The target is a DUF2917 family protein from Rhodobacterales, possibly a single domain of it, and the binder is a nanobody (VHH).

Target sequence: MPQDPFRNHATSLHGPASSLEIVVPDDDTDLPRIPRALCVGESGWVSVVTASGETGDVFIAAGVPFPLRVRRVRASGTTATGLRGLL

Starting binder: EVQLLESGGGLVQPGGSLRLSCAASGRTEGLFSMGWFRQAPGKGREFVATIILSTGSPYYGDSVKGRFTISRDNSKNTAYLQMNSLRAEDTAVYYCAAQSAIDSDDDEPSRIQYWGQGTQVTVSS

Backbone model:
Amino acid sequence: MPQDPFRNHATSLHGPASSLEIVVPDDDTDLPRIPRALCVGESGWVSVVTASGETGDVFIAAGVPFPLRVRRVRASGTTATGLRGLL
Amino acid sequence: EVQLLESGGGLVQPGGSLRLSCAASGRTEGLFSMGWFRQAPGKGREFVATIILSTGSPYYGDSVKGRFTISRDNSKNTAYLQMNSLRAEDTAVYYCAAQSAIDSDDDEPSRIQYWGQGTQVTVSS
């Protein structure tokens, strides 16, 4: 039923997002949907392909909903854990 | 494009204080956050602190919590890192960092992550 496990209560979900989706980093596969933002459970680097196709790395602190629209999170280069997409 | 100008480094005794500044210029409208990383000789870059520019919410690495305070002045596009109770292990090159969000008009940002040149902080008797 719910596909998004809960994270810590206060830091995860204050915006217009209606659901969380687990993000599994994968070098070769796009996410099933482009989320509005990314969150991480443990701070670290997130290697991304943006919605427009640009590649890059971004550091995301735990508890920060980072409003970057991404279509893929690559396994290579990603050191953050507990990644979630806010839909 | 965004340029980051850093200042405030130097030599200080243990227990002392320093304040770092980082001024952003250029196309700063899309910046989401500013902060610092540091790199000691022979080590990788370690996250120090970040501040969300719209809210002022600060986030710190575990090694600096309680000793360092990050703040910002949006009217000057400048972030500040107040470093108190400095220790020898805080010796490093400190790099200002800024991150852009993809909520600018019709265009994606040309870069997501920006770096300053680095400023040396040395804590030694």

The site is largely hydrophobic, with target Trp45, Val58 and Phe59 on strands and Val64, Phe66, Pro67 and Leu68 in a loop. Binder framework residues Phe37, Phe47 and Trp115 cover the strand aromatics, CDR1 and CDR2 meet the loop, and CDR3 spans both regions. Numbering is sequential along each chain and follows no antibody scheme. All structures and effects on binding here are computational predictions, not measurements.

## Trial 1: Asp105Glu and Gln113Ile

With Asp105Glu and Gln113Ile in CDR3, predicted binding is far stronger than for the starting design, and this variant becomes the incumbent. Binder Gln113 only grazes target Trp45, Asp57, Val58 and Phe59, whereas isoleucine settles against Trp45. Position 105 has no lasting contact in either form. A nonpolar side chain on the indole ring is the likelier source of the gain, though the mutations are not tested separately.

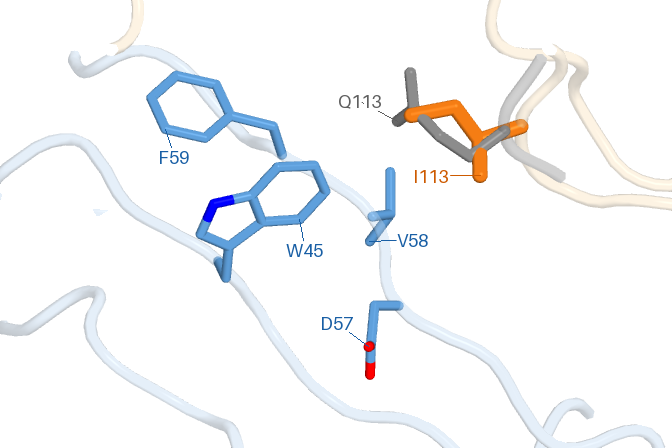
Gln113Ile, with the old side chain in gray, the new one in orange, and target Trp45, Asp57, Val58 and Phe59 in blue. The close-ups each come from a single predicted structure, whose polar contacts are dashed; the discussion ignores those that don't recur across predictions.

## Trial 2: Ile112Leu

Ile112Leu in CDR3 produces tighter predicted binding than the incumbent and is carried forward. Both isomers rest on target Thr50, Gly56, Val58 and Leu68, so the contacts do not explain the gain. Moving the branch one carbon away from the backbone may improve the fit.

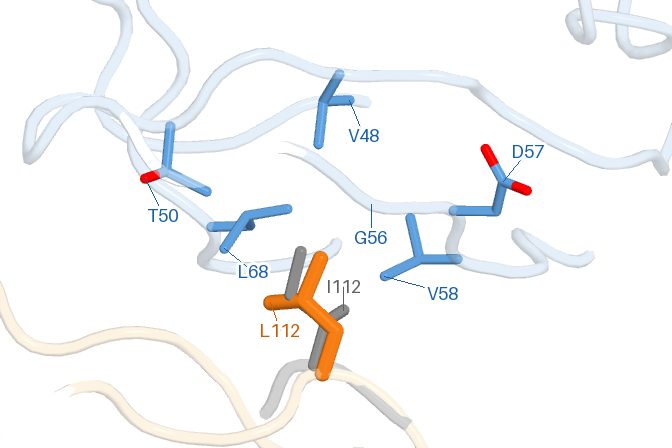
Ile112Leu beside target Thr50, Gly56, Val58 and Leu68.

## Trial 3: Gly30Asn

Modelled binding after Gly30Asn is on par with that of the incumbent, which stays. Neither residue holds a contact with the target, so this CDR1 position seems to accept a side chain without using it.

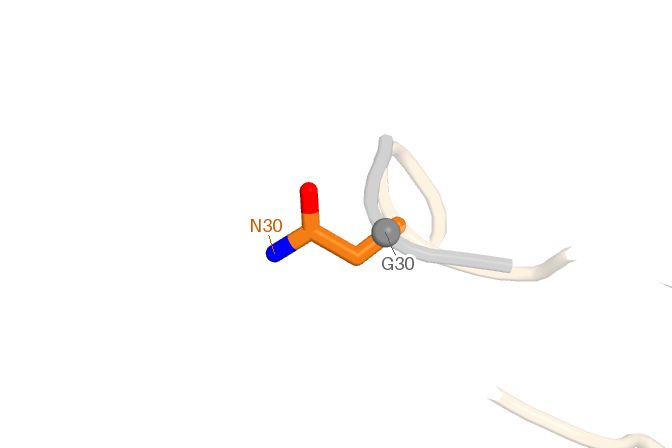
Gly30Asn, with no target residue near enough to be drawn.

## Trial 4: Gln99Ile and Ala101Trp

Following Gln99Ile and Ala101Trp in CDR3, the target is expected to be bound far worse than by the incumbent, and both are discarded. Binder Gln99 lies against target Val58 and Phe66 and hydrogen-bonds to the Phe59 backbone, while binder Ala101 sits on target Pro67. The variant cannot be placed reliably, so its contacts are unknown. Isoleucine cannot supply a side-chain hydrogen bond, and tryptophan may be too bulky; either could be responsible.

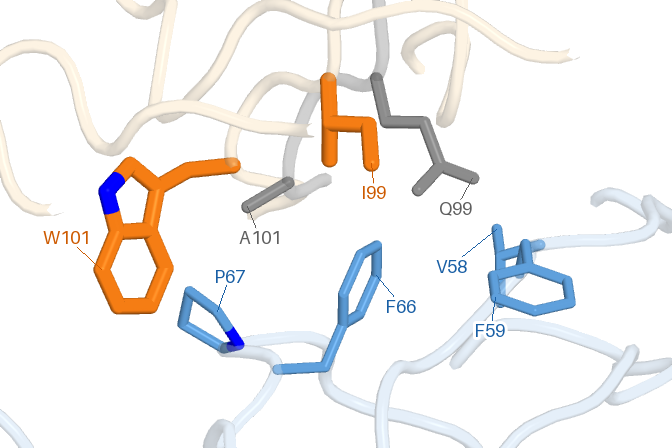
Gln99Ile and Ala101Trp with target Val58, Phe59, Phe66 and Pro67.

## Trial 5: Tyr59Ile

With Tyr59Ile in CDR2, computed binding is weaker than for the incumbent, so tyrosine stays. Both side chains touch target Ala61 and Val64. The partners alone give no explanation, but a broad ring may cover this loop better than a branched aliphatic group does.

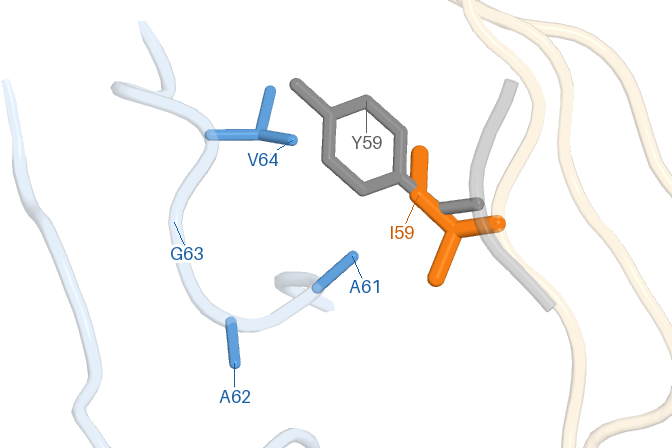
Tyr59Ile beside target Ala61, Ala62, Gly63 and Val64.

## Trial 6: Ile102Val and Leu112Phe

Ile102Val and Leu112Phe in CDR3 produce looser predicted binding than the incumbent and are dropped. Shortening residue 102 removes its faint touch on target Leu68. Binder Phe112 keeps leucine's partners, including target Val58, but binder Gln99 loses its own packing on that valine. The larger ring may crowd the area, although the cost cannot be assigned to either mutation.

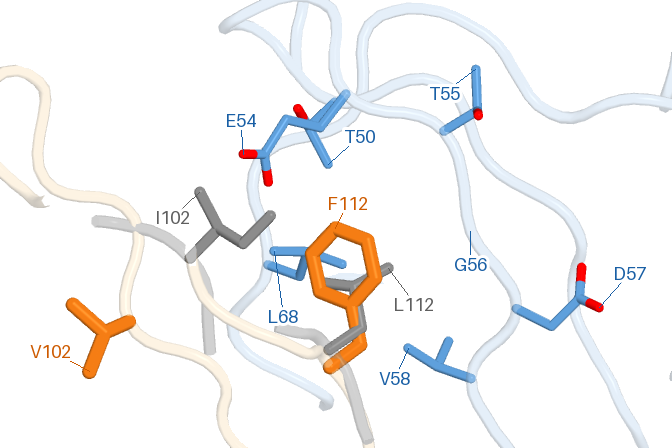
Leu112Phe and Ile102Val with target Thr50, Gly56, Val58 and Leu68.

## Trial 7: Gly30Asn and Asp103His

Predicted binding after Gly30Asn and Asp103His is better than that of the incumbent, and both are kept. Binder Asn30 still makes no lasting contact. In CDR3, His103 rests on target Pro67, where aspartate had no steady partner. Neighbouring binder Ile102 gains backbone-to-backbone hydrogen bonds with target Pro67 and Arg69 and packs against Arg69, while binder Leu112 leaves target Thr50.

Since Gly30Asn alone makes little difference, histidine is the probable cause. Its ring suits the nonpolar face of proline better than a carboxylate does, and may hold CDR3 where the backbones can pair.

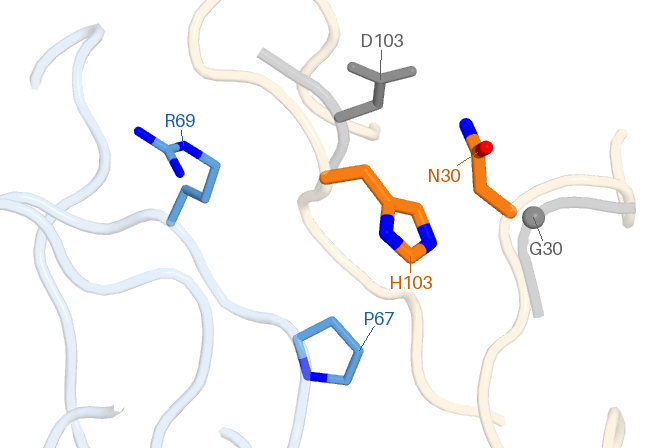
Asp103His and Gly30Asn, shown with target Pro67 and Arg69.

## Trial 8: Ser33Lys and Glu105Leu

Following Ser33Lys and Glu105Leu, the target is predicted to be bound far worse, and the incumbent stands. Before the change, CDR1 Ser33 skims target Phe66, and binder Glu105 now leans on target Ile34. Afterwards there is no trustworthy arrangement of the complex. A long, charged lysine may fit poorly beside the hydrophobic loop, but leucine could also contribute.

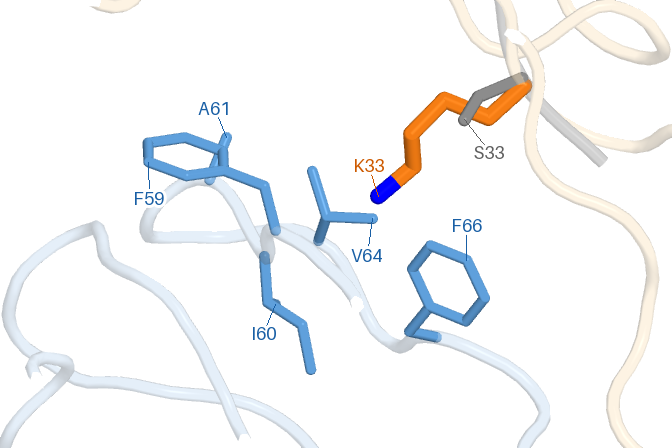
Ser33Lys, overlaid on the incumbent's pose, with target Phe59, Ile60, Ala61, Val64 and Phe66.

## Trial 9: Ile102Val and Glu108Gln

With Ile102Val and Glu108Gln in CDR3, modelled binding is weaker than for the incumbent, and neither is retained. Binder Ile102 pairs with the target backbone and packs against Leu68 and Arg69. Binder Glu108 hydrogen-bonds to target Thr50 and Ser52 and to the backbone of Ala51 and Ser52, a cluster of donors well suited to a carboxylate.

Neither replacement keeps a steady contact. Binder His103 and Glu105 also disengage, although Leu112 gains target Thr50 and Leu68. These conservative mutations appear to release much of the loop, with the share of each unresolved.

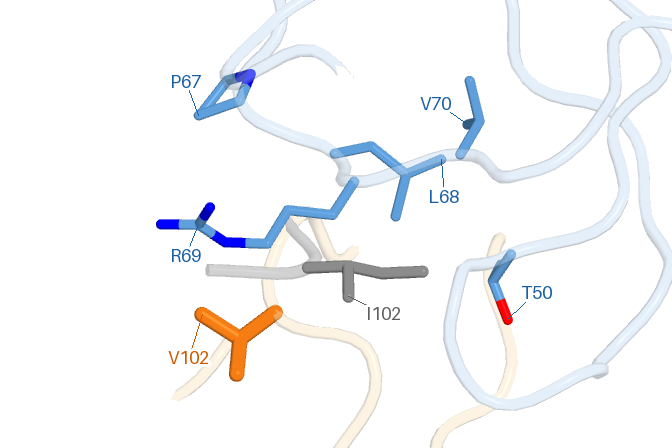
Ile102Val near target Thr50, Pro67, Leu68, Arg69 and Val70.

## Trial 10: Phe32Tyr

Phe32Tyr in CDR1 produces far looser computed binding than the incumbent and is rejected. Phenylalanine nestles against target Val64, Phe66 and Pro67. Tyrosine adds a hydrogen bond to the target Pro65 backbone but loses Val64, and binder Glu108 stops packing against target Thr50. Accommodating the hydroxyl probably shifts the ring in its hydrophobic seat, at a cost the new bond does not repay.

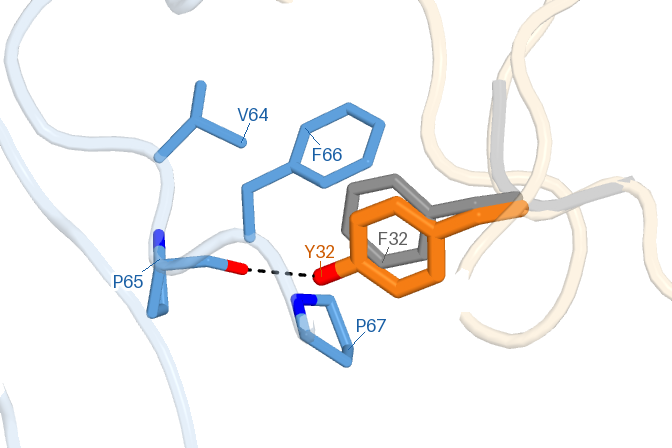
Phe32Tyr against target Val64, Pro65, Phe66 and Pro67.

## Trial 11: Gln99Tyr and Glu108Leu

Expected binding after Gln99Tyr and Glu108Leu is far worse than that of the incumbent, which is unchanged. The mutations replace the amide that bonds to the target Phe59 backbone and the carboxylate that engages target Thr50, Ala51 and Ser52. No dependable pose emerges, so loss of these polar anchors is a plausible but unconfirmed explanation.

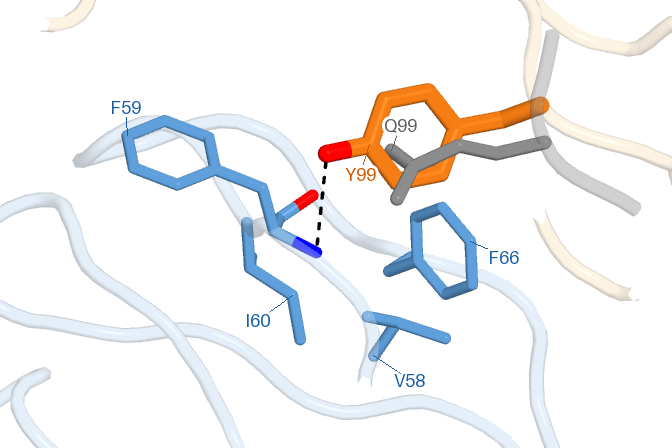
Gln99Tyr with target Val58, Phe59, Ile60 and Phe66.

## Trial 12: Ala101Val

Following Ala101Val, the target is predicted to be bound worse than by the incumbent, so alanine remains. Alanine touches only target Pro67, while valine also reaches Phe66 and Leu68. Binder Leu112 gains target Leu68 too, but binder Ile102 loses its backbone hydrogen bonds and its packing on target Arg69. The added bulk seems to prop the backbones apart.

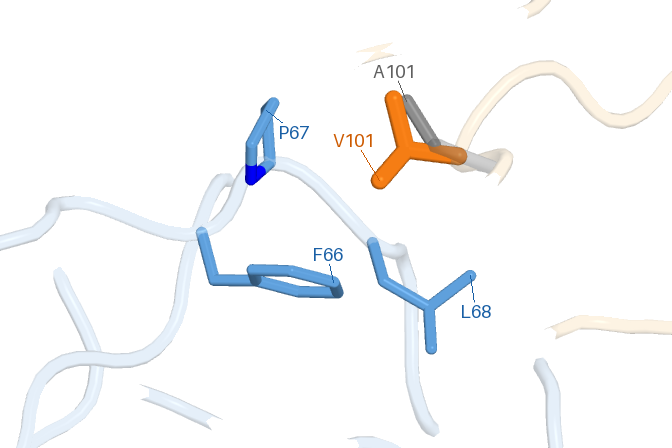
Ala101Val beside target Phe66, Pro67 and Leu68.

## Trial 13: Ser100Ala and Glu105Asp

With Ser100Ala and Glu105Asp in CDR3, predicted binding is about the same as for the incumbent, and they are not adopted. Residue 100 only brushes target Phe66 and Leu68 either way. Residue 105 trades target Ile34 for packing on Ala51 and a salt bridge with Arg69, while binder Ile102 shifts its packing from target Arg69 to Thr50. The salt bridge may simply offset what is given up.

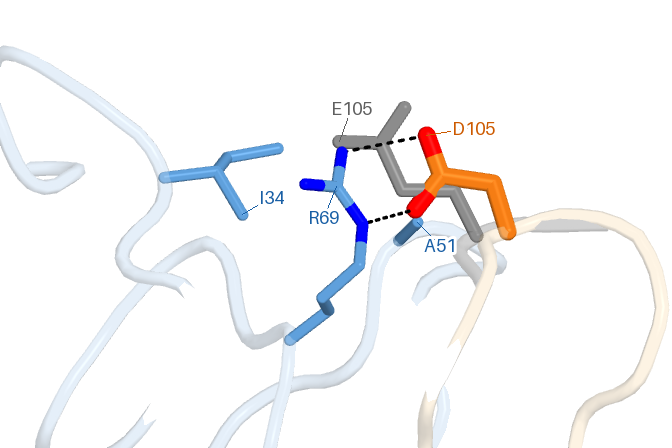
Glu105Asp with target Ile34, Ala51 and Arg69.

## Trial 14: Ile102Glu and Ile113Gln

Ile102Glu and Ile113Gln produce far looser modelled binding than the incumbent and are set aside. Binder Glu102 merely grazes target Pro67, without isoleucine's backbone pairing or packing. Binder Glu105 and Glu108 lose packing as well, while Gln99, Ala101 and Leu112 gain some. A charge beside target Leu68 is plausibly unfavourable. Binder Gln113 still lies on target Trp45, but its greater polarity may add to the loss.

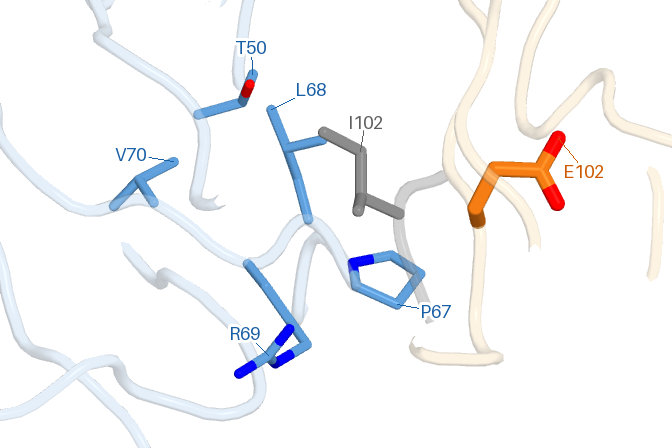
Ile102Glu near target Thr50, Pro67, Leu68, Arg69 and Val70.

## Trial 15: Tyr59Leu

Computed binding after Tyr59Leu is far worse than that of the incumbent, and tyrosine is again retained. Leucine keeps target Ala61 and Val64, yet CDR3 loosens: Ile102 loses its backbone bond to target Arg69, His103 leaves target Pro67, and Glu105 leaves target Ile34. As isoleucine also fares worse here, tyrosine may help set the angle at which the whole nanobody sits.

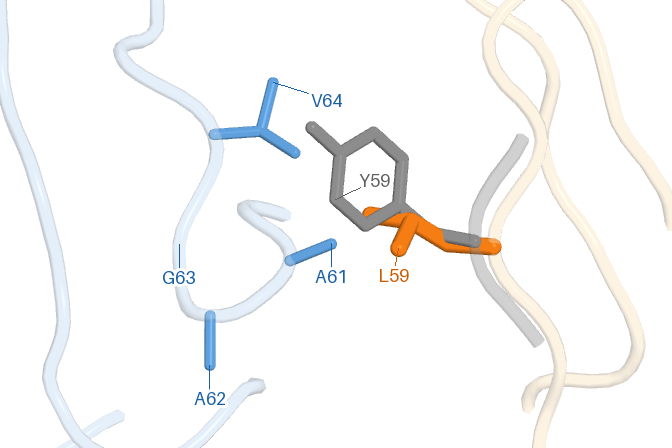
Tyr59Leu beside target Ala61, Ala62, Gly63 and Val64.

## Trial 16: Ser104Gly and Ile113Ser

Following Ser104Gly and Ile113Ser in CDR3, the target is expected to be bound far worse than by the incumbent, and neither is kept. Residue 104 hardly reaches target Arg69 in either form. Residue 113 exchanges packing on target Trp45 for a hydrogen bond to the Asp57 backbone, and binder Glu105 loses target Ile34. A cost for uncovering Trp45 would agree with trial 1, though glycine may also make the loop too flexible.

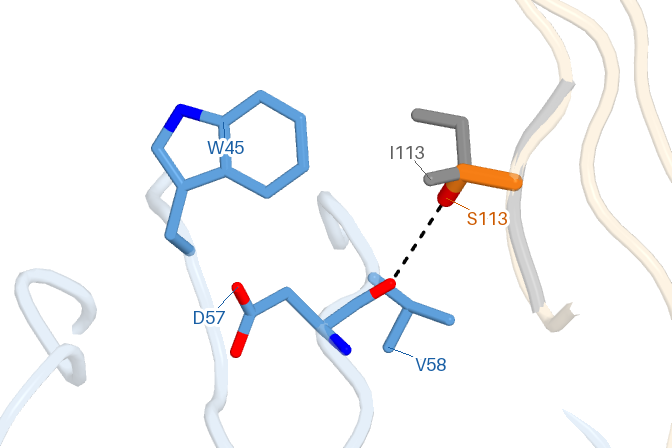
Ile113Ser with target Trp45, Asp57 and Val58.

## The final design

The best design is that of trial 7, carrying Gly30Asn, Asp103His, Asp105Glu, Ile112Leu and Gln113Ile. It is predicted to bind far better than the start, and its interface is modelled with confidence.

Final binder: EVQLLESGGGLVQPGGSLRLSCAASGRTENLFSMGWFRQAPGKGREFVATIILSTGSPYYGDSVKGRFTISRDNSKNTAYLQMNSLRAEDTAVYYCAAQSAIHSEDDEPSRLIYWGQGTQVTVSS

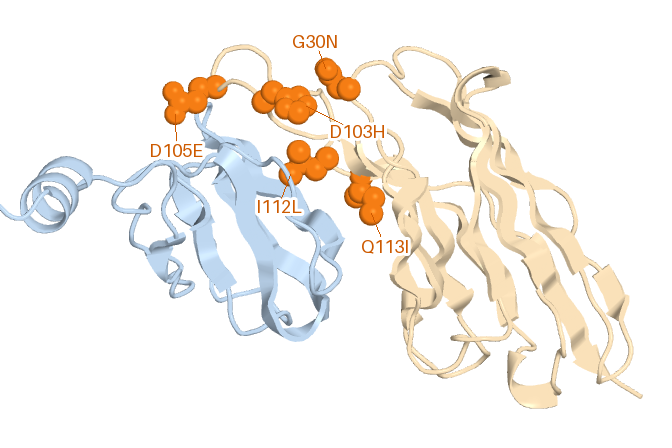
The final complex, with the target in pale blue, the binder in pale orange and side chains that differ from the start as orange spheres.

## What this target wants

The predictions favor closely fitted hydrophobic cover. On the target strands, this means binder Leu112 over Gly56 and Val58 and, on evidence from paired mutations, binder Ile113 on Trp45. Framework Phe37, Phe47 and Trp115 and CDR2 Ile52 also line the interface but are untested. On the target loop, the preferred binder residues are Phe32, without an added hydroxyl, and Tyr59 rather than an aliphatic replacement.

They also favor CDR3 backbone pairing with target Pro67 and Arg69, apparently supported by a small Ala101, a nonpolar Ile102 and the ring of His103. Binder Gln99 and Glu108 supply hydrogen bonds that seem worth preserving, although neither is mutated alone. Binder position 30 tolerates glycine or asparagine, and 105 appears to accept either acid.

The changes to avoid are added bulk at binder position 101, tyrosine at 32 and aliphatic residues at 59. Paired mutations cast further suspicion on lysine at 33, a shorter or charged residue at 102, phenylalanine at 112 and polar residues at 113. In these models, a new contact seldom helps when it displaces established packing or backbone pairing.